Reading a nanobody interface on a phage tail fiber

The target is a tail fiber protein from a Drexlerviridae bacteriophage, possibly just one domain of it. The site spans a helix, the neighboring strands and a short loop.

Target sequence: MRKLTRDEERFKSCLKKSKSKTIHLSTNGSQLFWYFKDVDQTGWHPETITDLIRDDLIQIRLMVGGGAGVAYYQGITWSK

Starting nanobody: EVQLVESGGGQVETGGSLRLSCQASGSLSGFLLVAWFRQRPGKEREFVATIFFRRDVTTYGSSVKGRFTISRDNAKSTVYLQMNSLKPEDTAVYYCYAFWLYGYSWGQGTQVTVSS

Structure prediction before any mutation:
Amino acid sequence: MRKLTRDEERFKSCLKKSKSKTIHLSTNGSQLFWYFKDVDQTGWHPETITDLIRDDLIQIRLMVGGGAGVAYYQGITWSK
Amino acid sequence: EVQLVESGGGQVETGGSLRLSCQASGSLSGFLLVAWFRQRPGKEREFVATIFFRRDVTTYGSSVKGRFTISRDNAKSTVYLQMNSLKPEDTAVYYCYAFWLYGYSWGQGTQVTVSS
Repeated sequence: MRKLTRDEERFKSCLKKSKSKTIHLSTNGSQLFWYFKDVDQTGWHPETITDLIRDDLIQIRLMVGGGAGVAYYQGITWSK
Repeated sequence: EVQLVESGGGQVETGGSLRLSCQASGSLSGFLLVAWFRQRPGKEREFVATIFFRRDVTTYGSSVKGRFTISRDNAKSTVYLQMNSLKPEDTAVYYCYAFWLYGYSWGQGTQVTVSS
């Protein structure tokens, strides 16, 4: 529908590669970011993922607040 | 739309303490987390601390660990940053940040100045 940013295009590509269809929220002491554990790529700012959800470009089946500082979005699908 | 308002910034001497507050315009219960970031003069915004709301798990930037404590008060819809043993390097604008499934919000920031 709308044009995707470069980071959003990268997310779409990585989502296709991911078997788990799951992103995890992490920090490295400098940033918060989402990433796929099963795809070796730099993650995404939280706003990037939230914008995709808000614009109905992706759907999330389950959101989990994790123990040990880990949260994840599971069952991610790209909308048609 | 959720608004975040920071307060509690100010001027303090090295070794002193301040407590920052971040009050949300609605309930905290919908948030995944609240974090504090800061922007030091001439630097990019950097992570300070976060609290994940489901289990109150906290994480800190290495430069502040052991000196800063993040906490929350659900009844007041407020997240706090207790800053102890302050150093001149902690001088920055401190921003409150929250996100949840369908949105995110930044506060306007509150200035903290630590004098020698």

All structures and binding effects here are computed, and none are measured. Numbering is sequential along each chain, with no antibody scheme applied. Substitutions are always in the nanobody, and each variant is built on and compared with the baseline, the best design so far.

F52L+L101P alters CDR2 Phe52, which rests on target Leu25, Gly69 and Ala71, and CDR3 Leu101, which meets target Met63 and Tyr73. Predicted affinity goes down, and the variant cannot be placed reliably. Losing the ring or constraining CDR3 with proline could each be responsible.

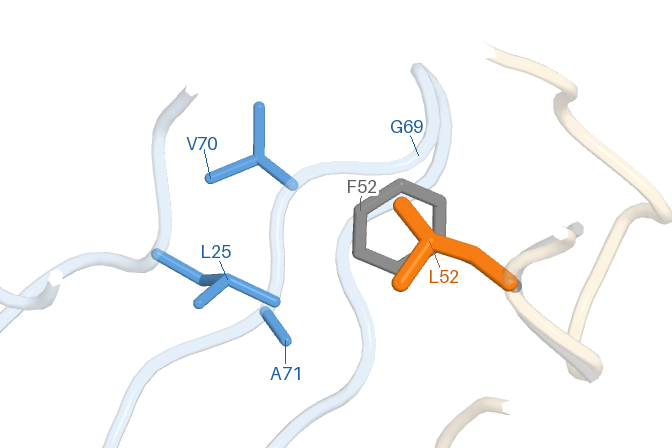
F52L beside target Leu25, Gly69 and Ala71, with the old side chain gray, the new one orange and target residues blue. Here and below, any dashes link polar atoms that lie close in one sampled model; the discussion ignores those that don't recur across predictions.

L32V+R55N+Y97L+L101I changes CDR1 Leu32 (against target Trp34 and Ala71), CDR2 Arg55 (target Gly67), CDR3 Tyr97 (target Glu47) and Leu101. Grafting these onto the baseline loosens its predicted grip. No dependable pose emerges, so the loss cannot be traced to one position.

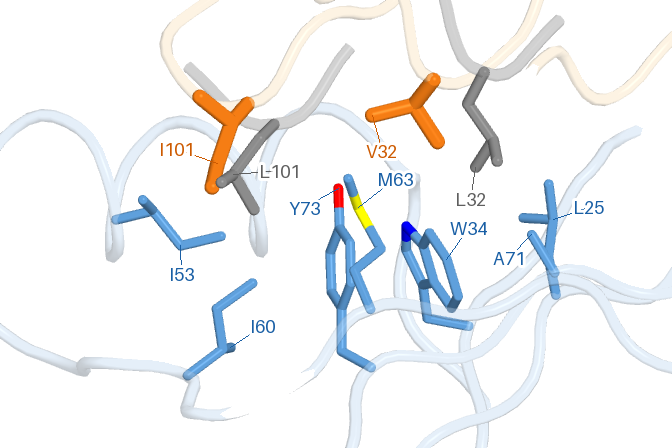
L101I and L32V among target Trp34, Met63, Ala71 and Tyr73.

F52R alone swaps the ring lying on target Leu25, Gly69 and Ala71 for a charged chain. The model expects binding to fall, and the binder's placement becomes uncertain. That nonpolar patch probably suits a flat ring better, having nothing to offset a charge.

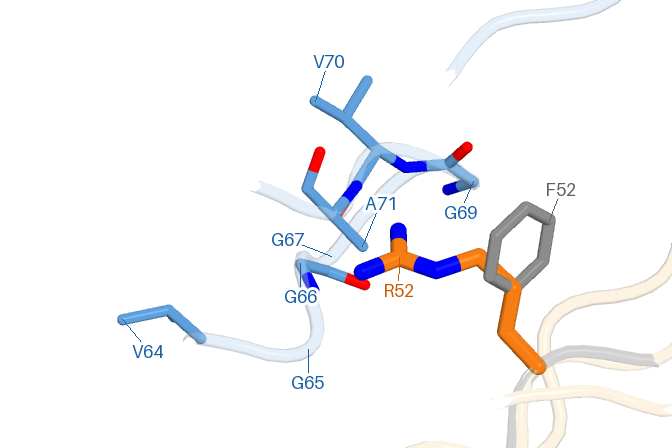
F52R, overlaid on the baseline pose, near target Gly69 and Ala71.

F99S+Y104S replaces two CDR3 aromatics. Phe99 contacts target Trp34 and Pro46, while Tyr104 lies along target Glu47, Thr50 and Asp51, hydrogen bonding to the aspartate. Predicted affinity drops, with no trustworthy complex. Serines probably cover too little of this surface.

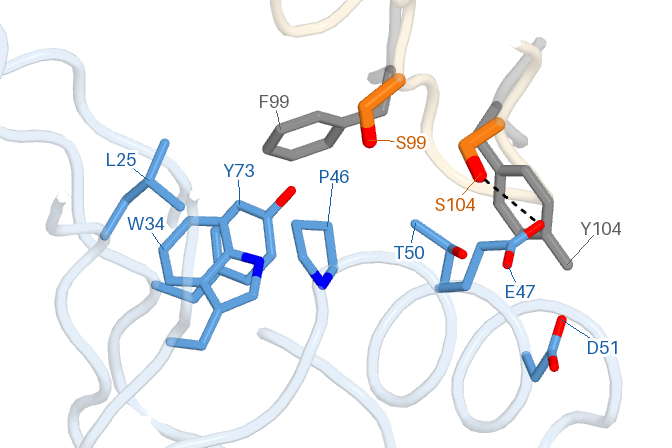
Y104S and F99S with target Trp34, Pro46, Glu47, Thr50 and Asp51.

L33W+Y104Q enlarges CDR1 Leu33, which touches target Leu32, and removes Tyr104's ring from the helix. The pair weakens the modelled grip and leaves the pose unresolved. Crowding by tryptophan and poorer packing by glutamine are both plausible.

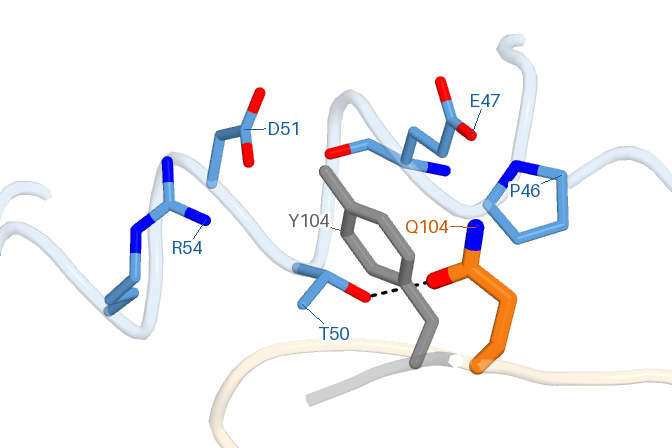
Y104Q facing target Glu47, Thr50 and Asp51.

F99L puts a smaller hydrophobe against target Trp34 and Pro46. The model expects binding to rise, and this becomes the baseline. Leu99 keeps the proline contact but loses the tryptophan, and binder Tyr97 eases off target Glu47. Lost contacts do not explain a gain, though leucine may simply fit more comfortably.

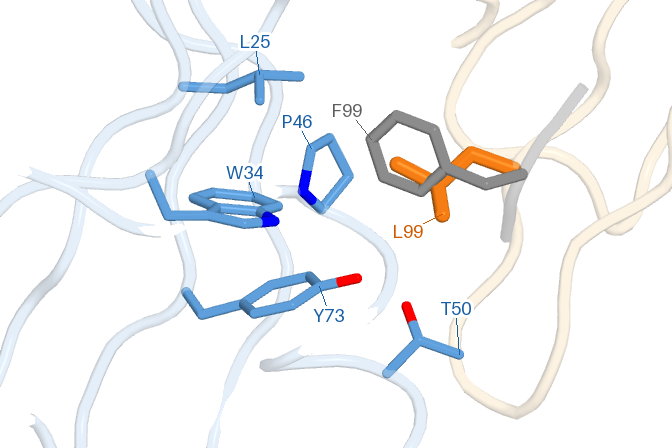
F99L near target Trp34 and Pro46.

L101R replaces a leucine now packed against target Ile53 and Tyr73. Predicted affinity goes down. Arginine hydrogen bonds to the backbone of target Ile60, and binder Tyr97 returns to target Glu47. In this setting the new bond apparently does not repay the lost nonpolar packing.

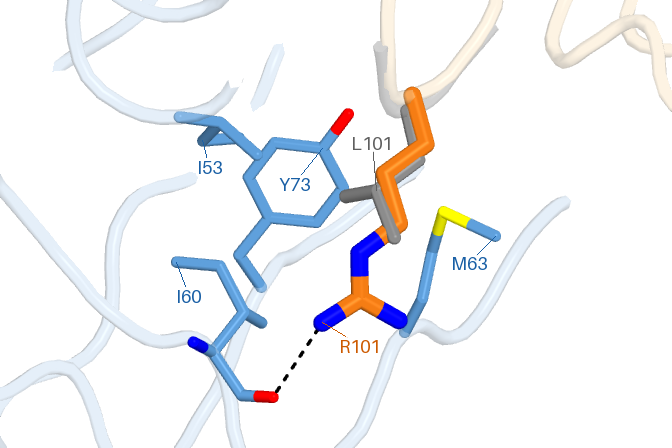
L101R among target Ile53, Ile60, Met63 and Tyr73.

L32E+F52Q+V57M+Y97S alters Leu32 (on target Trp34, Met63 and Ala71), Phe52 (on its strand patch), CDR2 Val57 (on target Gly69) and Tyr97 (grazing target Leu32, Pro46 and Glu47). Grafting these in sharply loosens the predicted grip, and no credible pose remains. Putting polar groups on the hydrophobic strand face is a likely contributor.

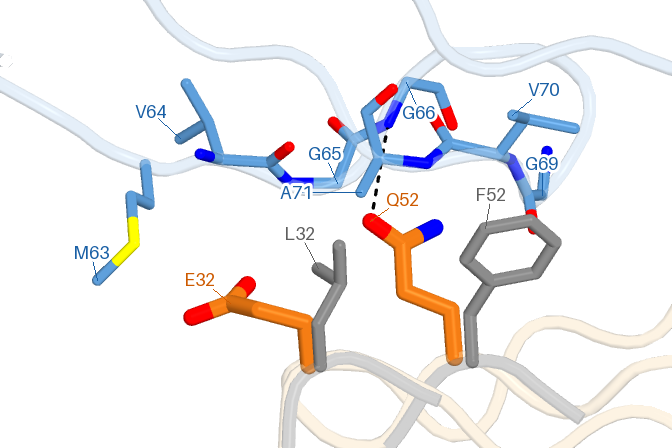
F52Q and L32E with target Met63, Gly69 and Ala71.

R54E+W100G reverses the charge of CDR2 Arg54, which rests on target Gly65, and removes the side chain of CDR3 Trp100, which only brushes target Thr50 and Tyr73. The model expects binding to rise, and both are carried forward. Glu54 hydrogen bonds to the backbone of target Gly65, and the Gly100 backbone bonds to target Thr50. Binder Phe52 gains target Gly66, and binder Tyr97 packs against and bonds to target Glu47, while binder Trp106 loses its bond there. Shedding bulk may let CDR3 settle closer, but either substitution could be driving the gain.

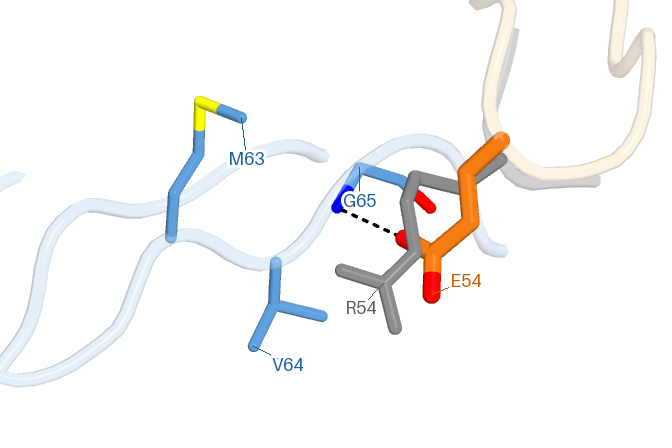
R54E beside target Met63, Val64 and Gly65.

F31Y+E54N+L101R+Y104H changes CDR1 Phe31, which has no stable contact, along with Glu54 (bonded to target Gly65), Leu101 (on target Met63 and Tyr73) and Tyr104 (on the helix). Predicted affinity plunges, and the nanobody docks differently. Asn54 now packs against and bonds to target Thr50, Arg101 meets target Leu32 and the Ser30 backbone, His104 skims target Gly65, and Tyr31 remains unengaged. These new bonds belong to another pose and seem a poor trade for the original anchors.

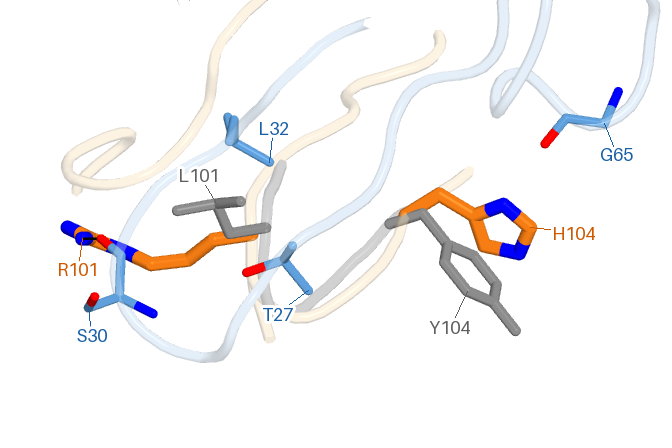
L101R and Y104H with target Thr27, Ser30, Leu32 and Gly65, the baseline binder overlaid on the variant's pose.

R55K+G100D+Y102L+Y104L affects Arg55 (a glancing contact with target Gly65), Gly100 (bonded to target Thr50), CDR3 Tyr102 (on target Ile53) and Tyr104. Together they greatly weaken the modelled grip, and the binder finds no reliable position. Losing both tyrosines from the helix may matter, as may adding aspartate near its acidic face.

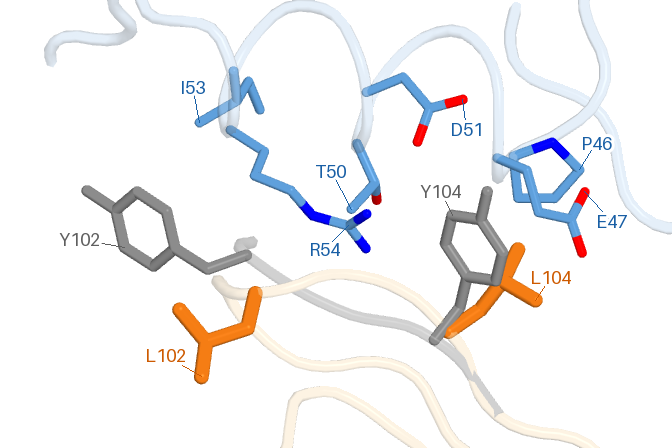
Y104L and Y102L, overlaid on the baseline pose, along target Glu47, Thr50, Asp51 and Ile53.

L99Y+L101I+G103S+Y104G reworks CDR3 at Leu99 (on target Pro46), Leu101 (on target Met63 and Tyr73), Gly103 (just reaching target Thr50) and Tyr104. The model expects binding to fall steeply and offers no convincing complex. Renewed bulk at 99 and the missing side chain at 104 are both suspects.

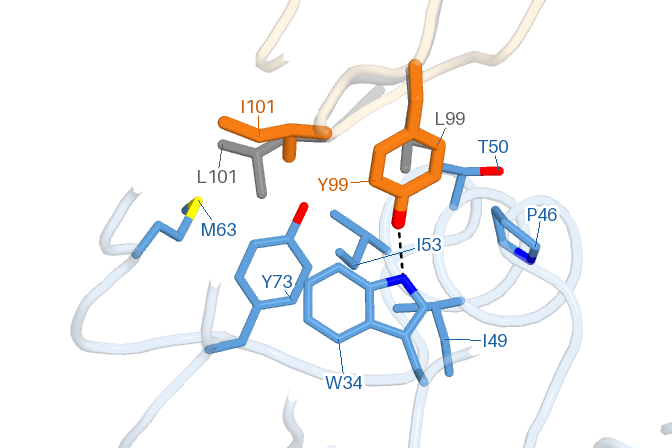
L99Y and L101I near target Trp34, Pro46, Ile53, Met63 and Tyr73.

G103A adds a methyl group where the loop grazes target Thr50. Predicted affinity goes up, making this the baseline. The contact stays marginal, so the interface offers no explanation. Alanine is less flexible than glycine and might help hold CDR3 in shape.

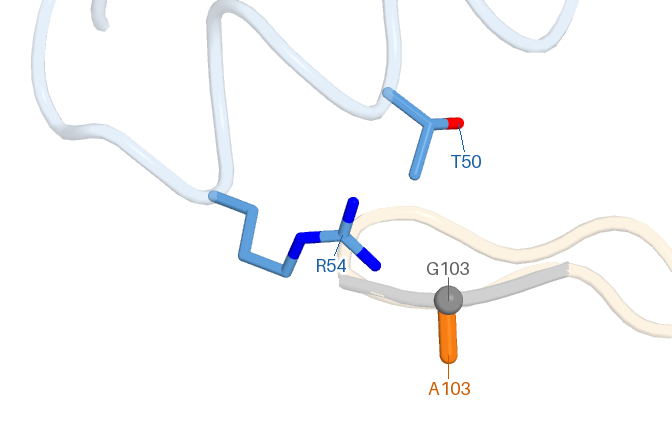
G103A near target Thr50 and Arg54.

L101R is tried on this baseline, where the leucine contacts target Ile53, Met63 and Tyr73. Grafting it in leaves the predicted grip about unchanged, and it is not kept. Arginine loses the tyrosine but packs against the other two, presumably through its aliphatic stem. The remodelled CDR3 may accommodate it better than before.

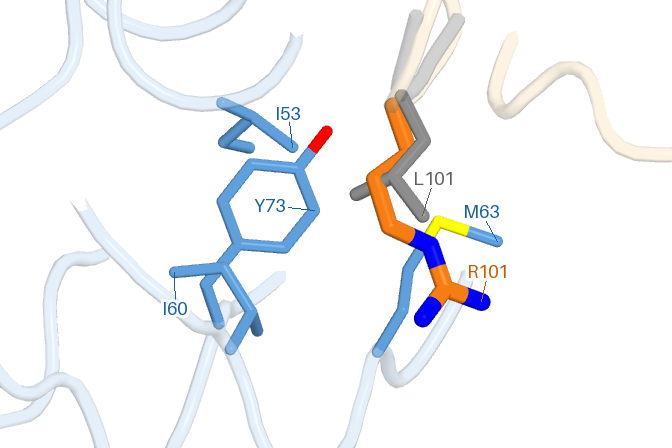
L101R with target Ile53, Ile60, Met63 and Tyr73.

A35G+G100A trims CDR1 Ala35, which lightly touches target Leu32, and adds a methyl to Gly100, the backbone partner of target Thr50. The model expects binding to hold roughly level, so the baseline stands. Gly35 has no lasting contact, while Ala100 keeps the bond, which needs no side chain. Binder Phe47 trades target Thr27 for Gln31, and binder Glu54 and Ser62 gain bonds to the backbones of target Gly66 and Gly29, respectively, without clear benefit.

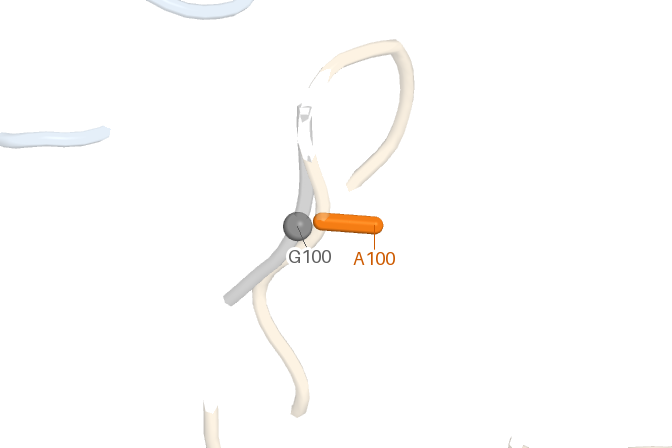
G100A, with no target residue close enough to draw.

V34I lengthens a CDR1 residue that has no consistent contact with the target. Predicted affinity stays about the same, and the valine stays. Ile34 is equally uninvolved, although binder Phe47 picks up target Gln31. A conservative change away from the interface probably has little to act on.

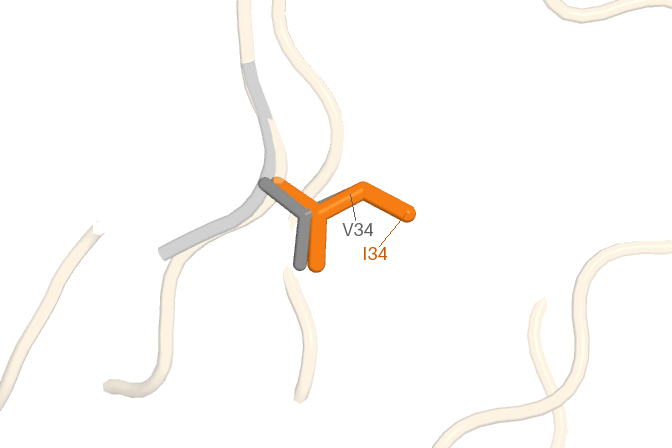
V34I, with no target residue near enough to show.

F52R is tested with the ring now covering target Leu25, Gly65, Gly69 and Ala71. Grafting it onto the baseline loosens the predicted grip. Arginine retains only the alanine contact, which supports the idea that this patch needs a broad nonpolar face.

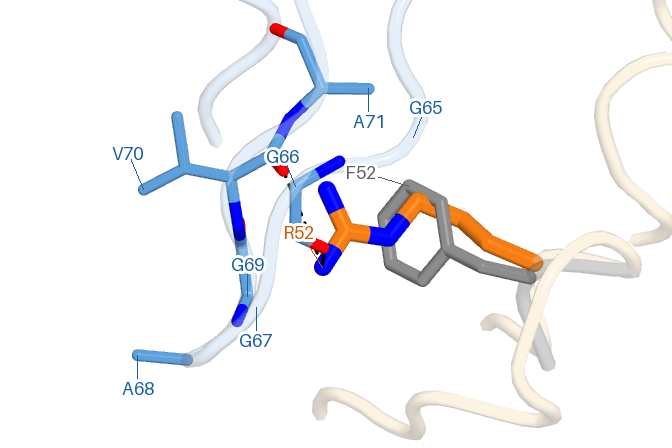
F52R beside target Gly65, Gly69 and Ala71.

V34I+R55G+V57S+L101R changes the unengaged Val34, Arg55 (brushing target Gly67), Val57 (on target Ala68 and Gly69) and Leu101 (on target Ile53, Met63 and Tyr73). The model expects binding to rise, and all four enter the baseline. Ser57 hydrogen bonds to the backbone of target Gly66. Arg101 packs against target Ile53, Ile60 and Met63 and bonds to the Ile60 backbone. Ile34 and Gly55 make no regular contact, while binder Phe47 gains target Gln31 and binder Ser62 pairs backbones with target Gly29. V34I and L101R were each neutral on the same baseline, which points to the CDR2 changes or to the combination.

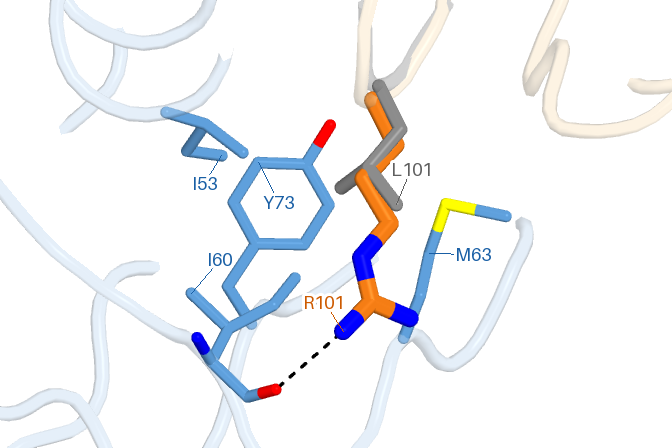
L101R surrounded by target Ile53, Ile60, Met63 and Tyr73.

Y102N+Y104F replaces the tyrosine on target Ile53 and removes the hydroxyl from the one bonded to target Asp51. Predicted affinity falls sharply. Asn102 only skims target Thr50, Ile53 and Arg54. Phe104 still lies on target Glu47 and Thr50 but loses Asp51, and binder Arg101 loses its packing on target Ile60. Both the ring at 102 and the hydroxyl at 104 may matter, but this pair cannot separate them.

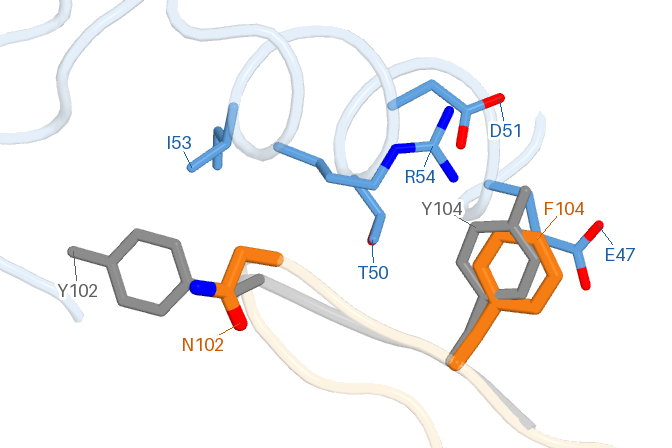
Y104F and Y102N along target Glu47, Thr50, Asp51, Ile53 and Arg54.

The best design overall is V34I+R54E+R55G+V57S+F99L+W100G+L101R+G103A. Its interface is modelled with confidence, and its predicted binding is far better than that of the starting nanobody.

Final sequence: EVQLVESGGGQVETGGSLRLSCQASGSLSGFLLIAWFRQRPGKEREFVATIFFEGDSTTYGSSVKGRFTISRDNAKSTVYLQMNSLKPEDTAVYYCYALGRYAYSWGQGTQVTVSS

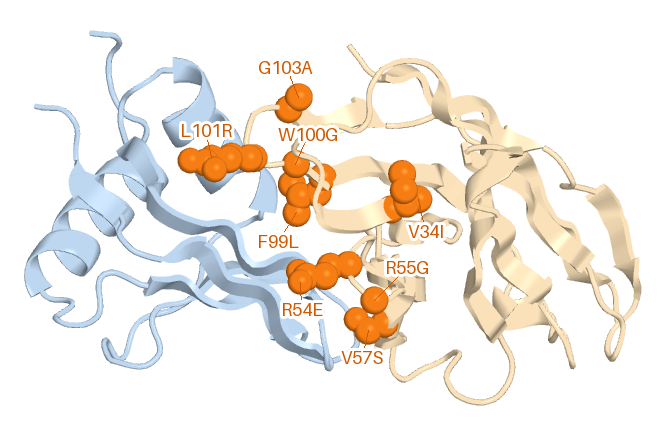
The final complex, with the target pale blue, the binder pale orange and side chains that differ from the start as orange spheres.

On the target's strands and loop, the predictions favor hydrophobic cover: binder Phe52 over target Leu25 and Ala71, binder Leu32 on target Trp34 and Met63, and framework Phe37 and Phe47 on target Leu32. Phe47 and Ser62 also pair backbones with the loop, though those framework residues were never varied. The target's glycine-rich stretch offers backbone partners, met here by binder Glu54 and Ser57.

On the helix, the favored design has leucine at 99 against target Pro46, a small residue at 100, alanine at 103 and tyrosine at 102 against target Ile53. Binder Tyr97, Tyr104 and Trp106 hydrogen bond to the target's acidic Glu47 and Asp51. Position 101 takes leucine or, depending on its surroundings, an arginine that both packs and reaches the target Ile60 backbone.

The predictions argue against arginine at 52, polar substitutions on the hydrophobic strand face and giving up Tyr104. Every variant lacking that tyrosine fares worse in the models, although it is never changed alone.